Designing a nanobody against a Methanopyri KH-domain protein

The starting design is a 118-residue nanobody that sits against its target mainly through CDR2 and CDR3, with help from the framework. The target is a predicted RNA-binding, possibly ribosomal, KH-domain protein from Methanopyri, or perhaps one domain of it.

Target sequence: MTQVKRLSGKERRALRARAVLLDPVVRIGKKGLTSGVIQEVDRQLEERGLIKVRFERNILRRYDRKELAEELARKVNAELIDVRGRTAVLFRPREGWRRFHGLSR

Starting design: QVQLVESGGGLVQAGGSLRLSCAASRSLSSLINMGWYRQAPGKQRELVADIYFDSITVYADSVKGRFTIARDNAKNTAYLQMNSLKPEDTAVYYCNAVPLRSNSGPLWGQGTQVTVSS

The two are predicted to dock like this:
Amino acid sequence: MTQVKRLSGKERRALRARAVLLDPVVRIGKKGLTSGVIQEVDRQLEERGLIKVRFERNILRRYDRKELAEELARKVNAELIDVRGRTAVLFRPREGWRRFHGLSR
Amino acid sequence: QVQLVESGGGLVQAGGSLRLSCAASRSLSSLINMGWYRQAPGKQRELVADIYFDSITVYADSVKGRFTIARDNAKNTAYLQMNSLKPEDTAVYYCNAVPLRSNSGPLWGQGTQVTVSS
């Protein structure tokens, strides 16, 4: 199991500031944190390192957005950087492919 | 549209040093990260080093303490300083960056050969 270094407070603030400019790359609807959603968030994190996701209003009628964001972060082994409005920002630096992930395109 | 231009590869004896450069055609503030992957013959492409914005760095275990990644925002350029090179560092090295405001995925440089002789 790989240990992830903790971000300093300065690092977290810097990521949060930059994340304001991100567009959401995953939308999460009423079906919630399905395996398909988790796999897509994982893929986006491995590709980009820092991503924004958007929760649709229909899932937020049933679930607290902070709790959803925290659960998502745990499931994809990422740092939760920010939760505001209907969005959450996740950070997971790319791991150097200790387990194979295909990069050919 | 962001373009990446690599330079600095070559042939070097074991124990030697090389410095790779990757120039971006736009401000580095428009990128989430810049990094280097490498691929040796018969092996899978692997991340070597990555730098997020100004300060968050990641290194493969095999290069920690020998390689240093840095960026020069004024020149829109990232550098990979490779010291104490070993024959197993021989590979094609690819610069890579992810645009902050694009969903098109990472951008790749053309690759540069690094060959470390015994």
């Amino acid at each position: 199991m790989t240990q992830v270094k903790r971000l300093s407070g300065k690092e977290r603030r810097a990521l949060r500031a930059r994340a304001v400019l991100l567009d959401p790359v995953v939308r999460i609807g009423k079906k919630g944190l399905t395996s398909g959603v988790i796999q897509e968030v994982d893929r986006q994190l491995e590709e980009r390192g820092l991503i924004k996701v958007r929760f649709e209003r229909n899932i937020l009628r049933r679930y607290d957005r902070k709790e959803l964001a925290e659960e998502l972060a745990r499931k994809v082994n990422a740092e939760l950087i920010d939760v505001r409005g209907r969005t959450a920002v996740l950070f997971r630096p790319r791991e150097g492919w200790r387990r194979f992930h295909g990069l050919s395109r | 549209q962001v373009q990446l231009v690599e330079s600095g590869g070559g042939l070097v004896q074991a124990g030697g040093s090389l410095r790779l450069s990757c120039a971006a055609s736009r401000s580095l503030s428009s990128l989430i990260n810049m990094g280097w992957y490498r691929q040796a013959p018969g092996k899978q492409r692997e991340l070597v080093a990555d730098i997020y914005f100004d300060s968050i760095t990641v290194y493969a275990d095999s290069v920690k303490g020998r390689f240093t990644i840095a960026r020069d925002n004024a020149k829109n350029t990232a550098y990979l300083q490779m010291n104490s090179l070993k024959p197993e560092d021989t590979a094609v090295y690819y610069c890579n960056a992810v645009p902050l405001r694009s969903n098109s995925g990472p951008l790749w440089g053309q690759g540069t050969q690094v060959t470390v002789s015994s």

Numbering runs sequentially along each chain, without an antibody scheme. CDR2 covers a largely hydrophobic patch around target L15, L50 and F91, while CDR3 reaches target L21, L22, E47 and R48. Binder Y37, D50 and N96 gather around target R94. All the structures and outcomes here are computed predictions about the interface, and none is measured.

1. What happens with F53L, N96P and L100F together? Binder F53 rests on target L15, R18 and L50, N96 hydrogen-bonds to target R94, and L100 lies against target L21 and L22. The candidate is predicted to be deleterious, and no reliable binding pose emerges. Proline cannot supply asparagine's hydrogen bond and may distort the base of CDR3, but any of the edits could be responsible.

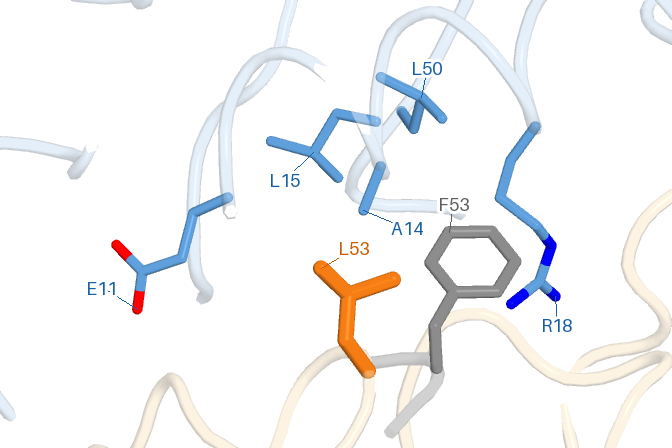
F53L beside target L15, R18 and L50, with the old side chain gray, the new one orange and the target's residues blue. Only one of the repeated predictions is pictured each time, with dashes for its possible hydrogen bonds; the text follows the consensus of the predictions, so the two can differ.

2. How do I56V and S102G fare? In CDR2, I56 contacts target E11, L15 and F91, while in CDR3, S102 only grazes target R48. The pair is predicted to be beneficial and becomes the working design. V56 gives up target F91, and binder P99 loses its backbone bond to target R48. However, the G102 backbone now hydrogen-bonds to target D23, with which binder R101 forms a salt bridge. Glycine's flexibility may let the loop reach this acid.

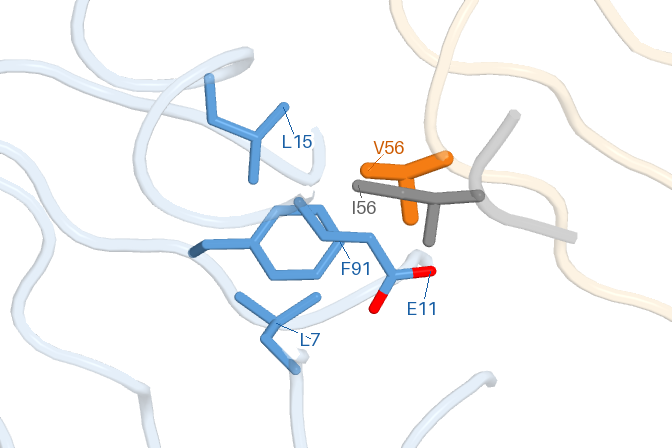
I56V with target E11, L15 and F91.

3. What do D50G, F53P and D54P do to CDR2? D50 forms a salt bridge with target R94, F53 covers target L15, R18 and L50, and D54 brushes target R18. The predicted effect is strongly deleterious. The pose shifts, G50 has no stable partner, P53 retains only target R18, and P54 meets target A14. New hydrogen bonds elsewhere apparently cannot repay the lost charge pair and aromatic surface, and adjacent prolines may strain the loop.

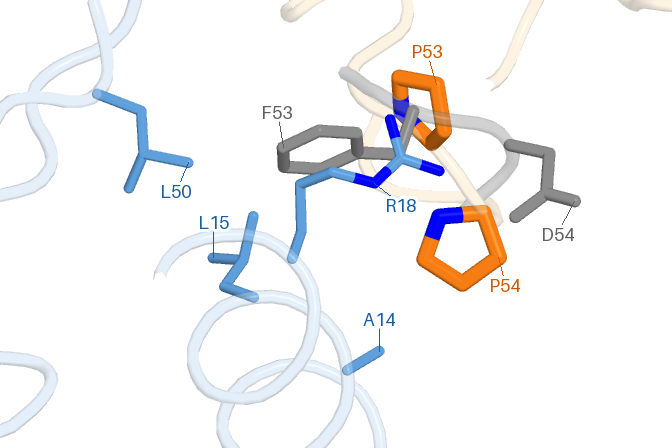
F53P and D54P near target A14, L15, R18 and L50.

4. What follows from V58N with N103Y? V58 in CDR2 leans on target P93, and N103 in CDR3 bonds through its backbone to target R48. This is predicted to be highly deleterious, leaving the nanobody without a dependable pose. A polar amide may suit the proline surface poorly, or tyrosine may crowd CDR3.

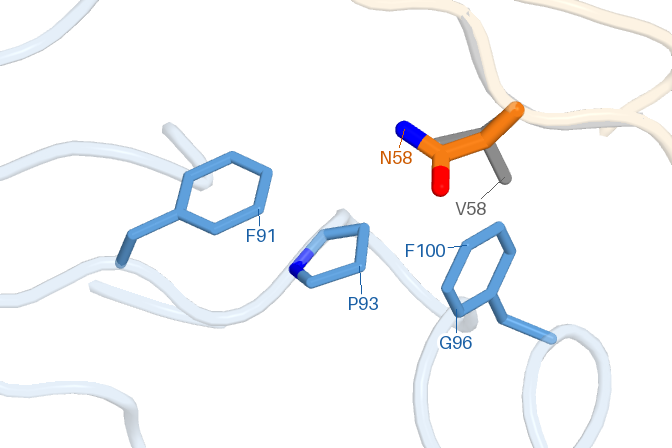
V58N laid onto the earlier design's pose, near target F91, P93 and F100.

5. What about N33L alone? This CDR1 asparagine hydrogen-bonds to the backbone of target R48. The edit is predicted to be severely deleterious, and the model cannot place the binder with confidence. Leucine is similar in size but cannot make that bond, which suggests that a polar contact here helps anchor the nanobody.

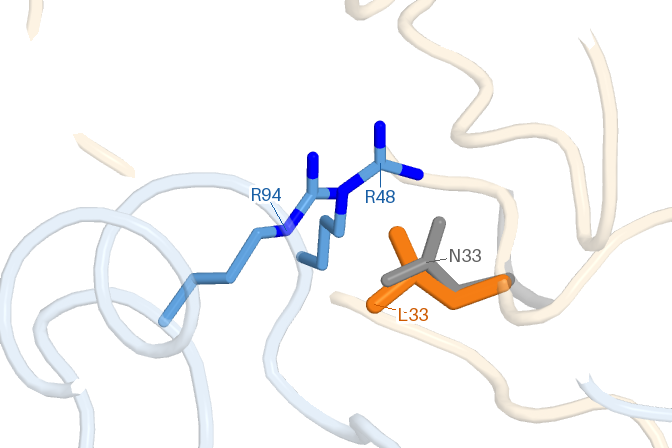
N33L laid onto the earlier design's pose, beside target R48 and R94.

6. How does the interface respond to F53Y and S104K? F53 lies on target L15, R18 and L50, and the backbone of binder S104 bonds to target R48. Together they are predicted to be deleterious. Both new residues keep those contacts, so the contacts do not explain the result. An added lysine might be unwelcome on this arginine-rich surface.

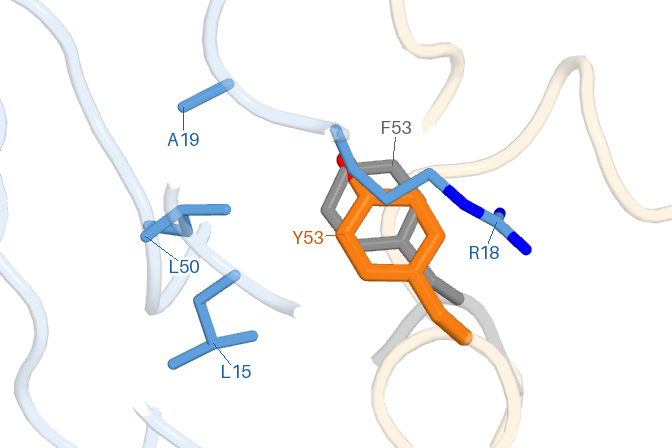
F53Y with target L15, R18 and L50.

7. What comes of Y52E and V58S in CDR2? Y52 sits against target G49 and F91 and hydrogen-bonds to the backbone of target R94, while V58 touches target P93. The prediction is strongly deleterious, with no trustworthy pose. Both edits put polar groups where nonpolar surfaces met, and burying a glutamate is probably especially costly.

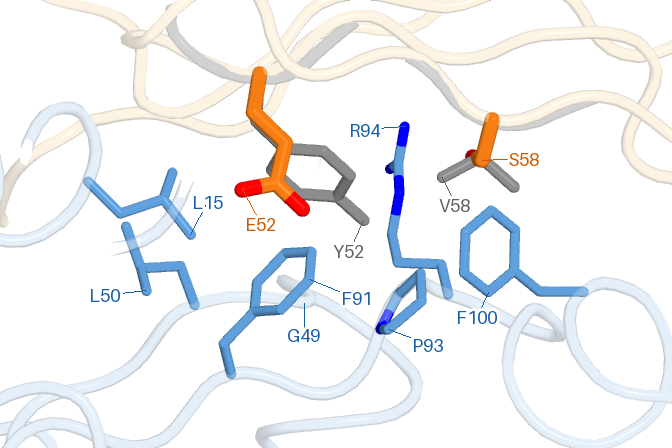
Y52E and V58S laid onto the earlier design's pose, near target G49, F91, P93 and R94.

8. Where do I32V and G105P lead? I32 in CDR1 contacts target L22 and L50, and G105 in CDR3 skims target E47 and R48. This candidate is predicted to be beneficial, and both edits are carried forward. The pose shifts, V32 keeps target L50, and P105 just reaches target R48. Binder Y52 and R101 lose hydrogen bonds to the target backbone, so contacts do not account for the gain. Proline may stiffen CDR3 in a useful shape.

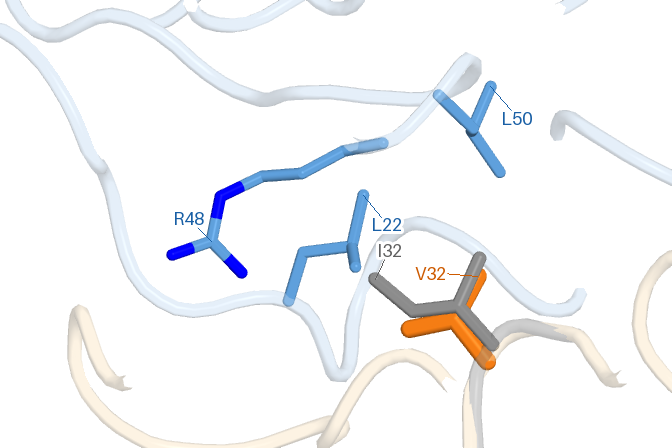
I32V near target L22, R48 and L50.

9. What does N103S do on its own? N103 rests on target V25 and makes a backbone hydrogen bond to target R48. The edit is predicted to be beneficial and joins the working design. Serine has no lasting contact, but the backbone of neighboring binder G102 takes up a bond to target R48. The smaller side chain may let the loop settle more comfortably.

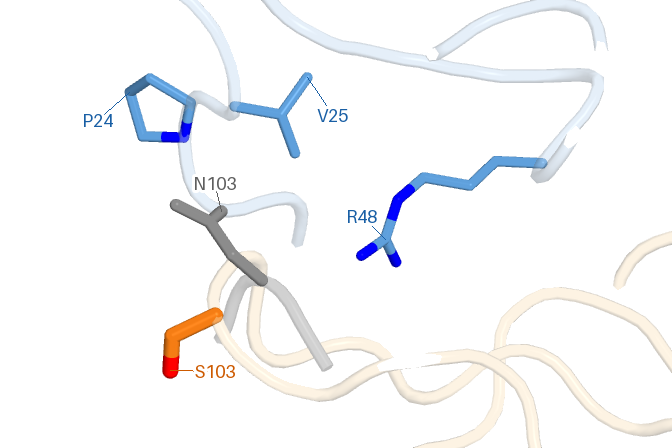
N103S beside target P24, V25 and R48.

10. What happens with S103R and S104A? Binder S103 has no regular target partner, and binder S104 uses its backbone to bond to target R48. The outcome is predicted to be neutral, so the working design stands. R103 lies on target V25 and gains a backbone bond to target R48 as binder G102 loses its own, which looks like an even exchange. A104 keeps its bond, suggesting that the serine hydroxyl is not needed for it.

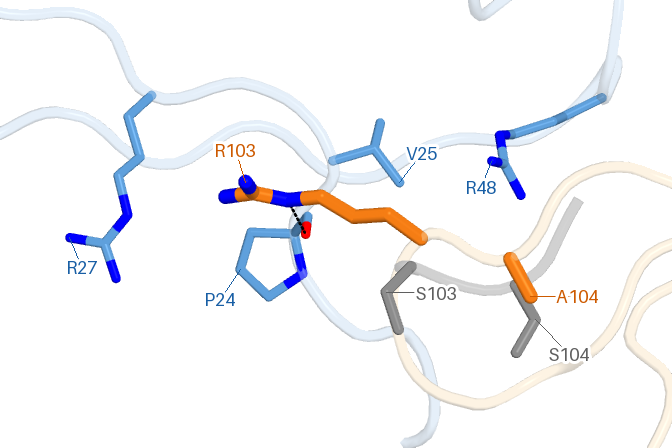
S103R and S104A near target V25, R27 and R48.

11. How do V98Y and R101H play out in CDR3? V98 sits against target R48, and R101 now only lightly touches target D23 and R48. The combination is predicted to be deleterious. Y98 spreads over target E47, R48 and R94, and H101 hydrogen-bonds to target D23, but binder N33 and S104 both lose their bonds to target R48. The larger ring may displace contacts worth more than those it adds.

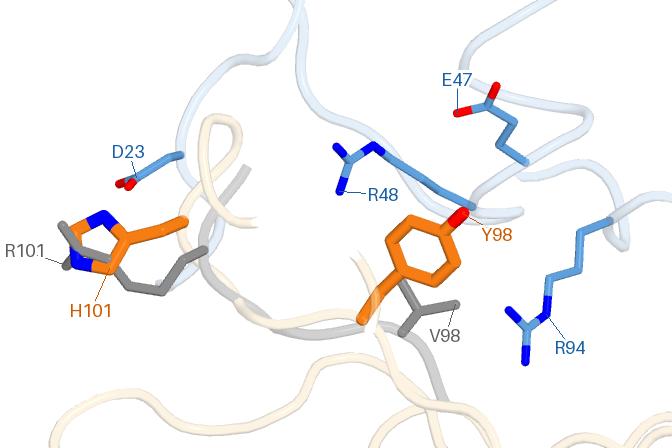
V98Y and R101H among target D23, E47, R48 and R94.

12. What do F53Y, S55I and S103R do together? F53 covers target L15, R18 and L50, S55 hardly reaches target A14, and S103 has no persistent contact. The set is predicted to be beneficial and becomes the working design. In a shifted pose, Y53 retains only target R18, while I55 nestles against target A14, L15 and L103. R103 rests on target V25 and hydrogen-bonds to its backbone and to target R48. Framework L47 adds backbone bonds to target E95 and R99. Isoleucine plausibly fills a hydrophobic space that serine left open, though this candidate cannot separate the edits.

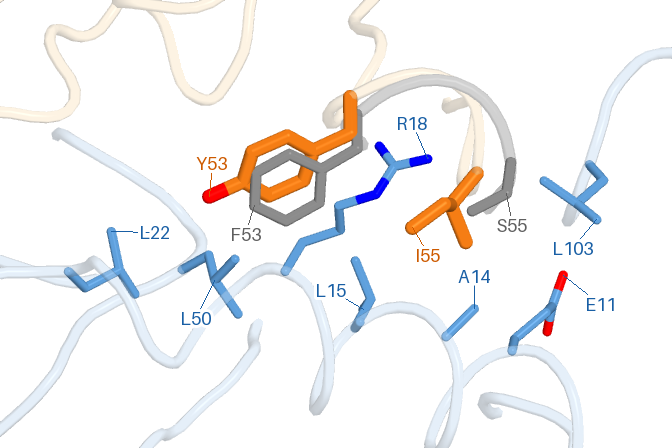
F53Y and S55I with target A14, L15, R18, L50 and L103.

13. What results from G35K and Y52I? G35 in CDR1 grazes target R94, and Y52 spans target G49, L50 and F91. A strongly deleterious effect is predicted. K35 hydrogen-bonds to the backbone of target E47, and I52 holds only target F91. The pose moves, and although binder D61 gains a salt bridge with target R94, binder Y37 leaves that arginine and L47 loses its backbone bonds. Lysine may crowd the interface, while isoleucine covers less than the aromatic ring did.

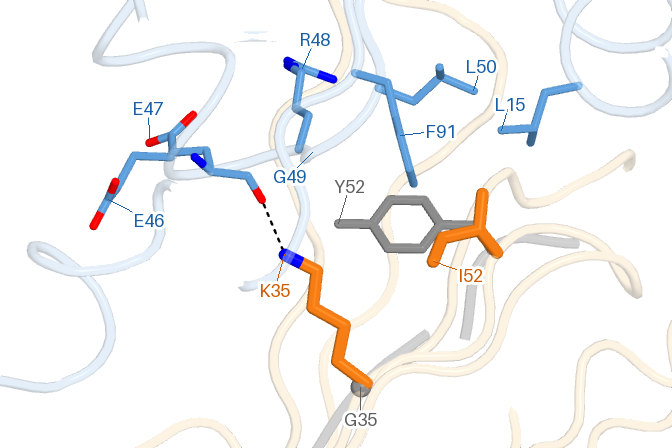
Y52I and G35K near target E47, G49, L50 and F91.

14. What does one extra methylene do in N96Q? N96, at the base of CDR3, hydrogen-bonds to target R94. The edit is predicted to be deleterious. Glutamine still makes that bond and binder I55 picks up target E11, but binder L47 loses its backbone bond to target R99. The longer side chain may subtly alter how the nanobody is seated.

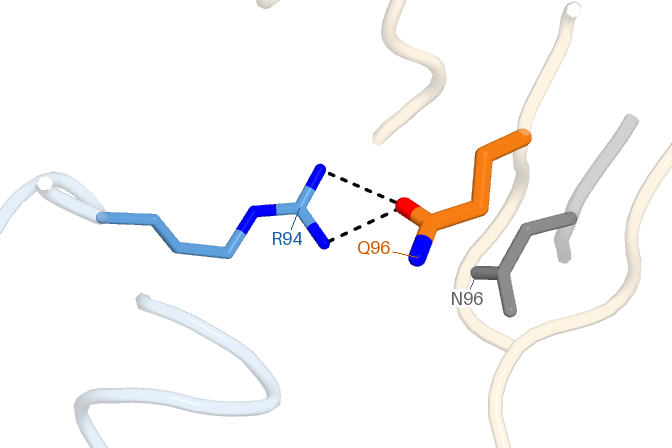
N96Q beside target R94.

15. And what of I55S, which restores the original residue? I55 contacts target A14, L15 and L103. The reversal is predicted to be deleterious. Serine only skims target E11 and A14, and binder L47 loses its bond to target R99, though binder Y53 and T57 find new contacts. This isolates isoleucine as a contributor, probably through the hydrophobic surface it buries.

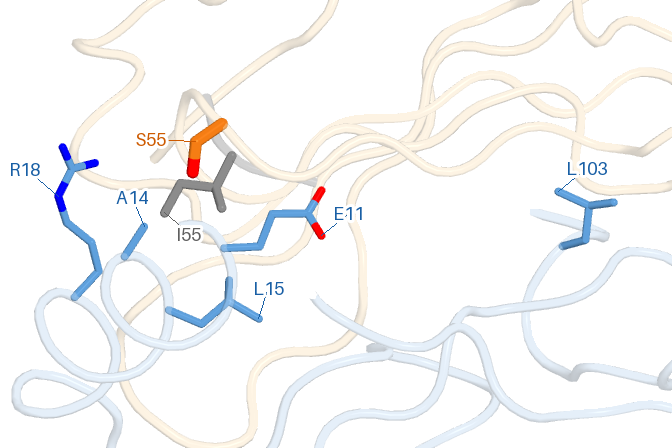
I55S with target E11, A14, L15 and L103.

16. How do I55Y and G102V compare with the working design? I55 sits among target A14, L15 and L103, and the backbone of binder G102 bonds to target D23. The pair is predicted to be deleterious. The pose changes, with Y55 moving to target K10 and E11 and V102 leaning on target D23 and V25. Binder R101 loses its salt bridge to target D23, and binder L47 loses its backbone bonds. Tyrosine may be too large for isoleucine's niche, and valine may restrict the turn.

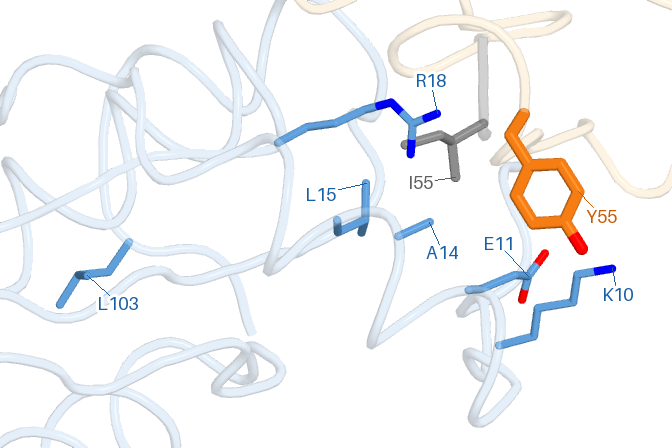
I55Y near target K10, E11, A14, L15 and L103.

17. What is the effect of N33Y with T57Q? N33 hydrogen-bonds to the backbone of target R48. T57 in CDR2 bonds to the backbone of target G102 through both its backbone and its side chain, and touches target S104. The candidate is predicted to be highly deleterious, and no convincing pose is found. Losing N33 again may be enough, although the longer glutamine could also disturb the pairing with the target's C-terminal tail.

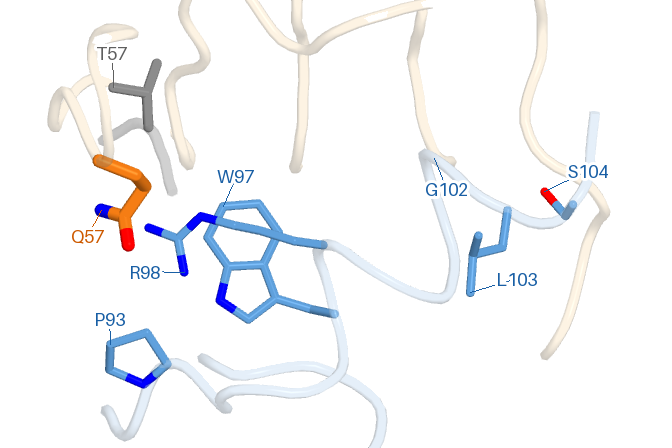
T57Q laid onto the earlier design's pose, near target G102, L103 and S104.

18. What does D54A change? D54 in CDR2 now forms a salt bridge with target R18 and a backbone hydrogen bond to target R105. This single edit is predicted to be severely deleterious. Alanine keeps no steady contact, and binder I55 comes off target L15. The charge pair probably helps hold CDR2 against the helix.

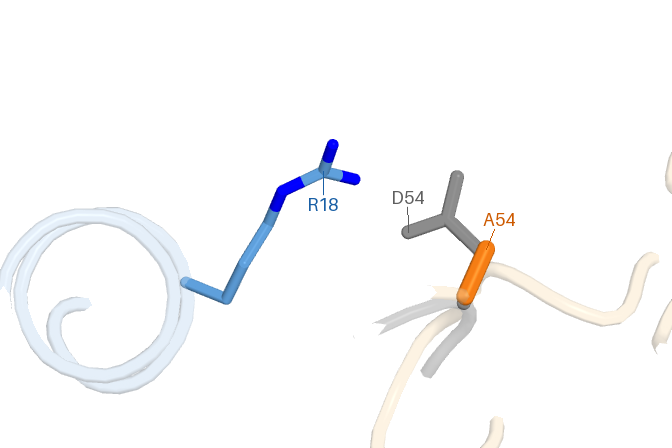
D54A beside target R18.

19. What happens with Y53G and N96A? Y53 rests on target R18, and N96 hydrogen-bonds to target R94. The predicted result is strongly deleterious. G53 scarcely reaches its arginine, and A96 has no stable contact. The pose shifts, and despite new bonds from binder L31 and Y37, binder N33 lets go of target R48 and binder L47 of target R94 and E95. Removing support at both arginines probably unseats the nanobody.

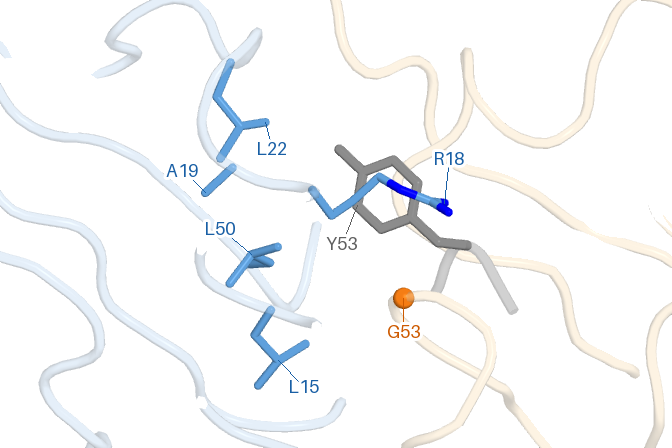
Y53G near target L15, R18 and L22.

The best design is candidate 12, carrying I32V, F53Y, S55I, I56V, S102G, N103R and G105P. Its interface is confidently modelled and is predicted to be far better than the starting one.

Final design: QVQLVESGGGLVQAGGSLRLSCAASRSLSSLVNMGWYRQAPGKQRELVADIYYDIVTVYADSVKGRFTIARDNAKNTAYLQMNSLKPEDTAVYYCNAVPLRGRSPPLWGQGTQVTVSS

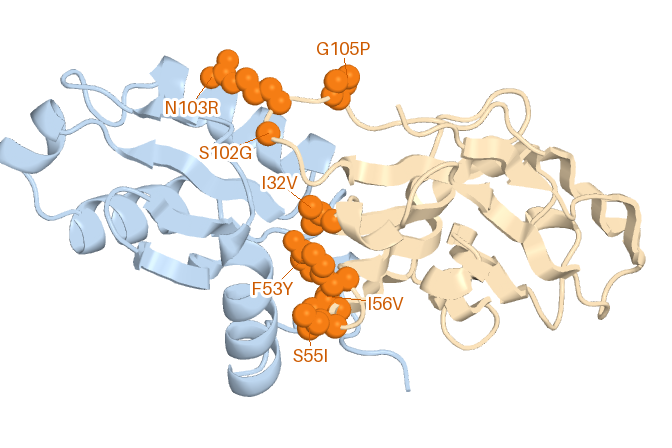
The whole final complex, with the target pale blue, the binder pale orange and the side chains that differ from the start as orange spheres.

What, then, does this target want? The predictions favor acidic and short polar partners for its arginines: binder D54 at target R18, D50 and N96 at target R94, and N33 at the backbone of target R48. Single edits support D54, N96 and N33, whereas D50 is changed only alongside other edits.

On the hydrophobic patch, they favor isoleucine at binder 55 and, less directly, aromatic rings at 52 and 53 and valine at 58. The final model also pairs the backbones of binder T57 and Y59 with the target's tail. In CDR3, R101 and a glycine at 102 engage target D23, while position 103 accommodates serine or arginine.

The predictions argue against removing the charge at binder 54, losing the amide at 33, or lengthening the side chain at 96. Combined edits also caution against polar replacements at binder 52 and 58, prolines at 53 and 54, and extra bulk at 35, 55, 98 and 102. New contacts often fail to help when they come at the cost of the hydrogen bonds that appear to seat the nanobody.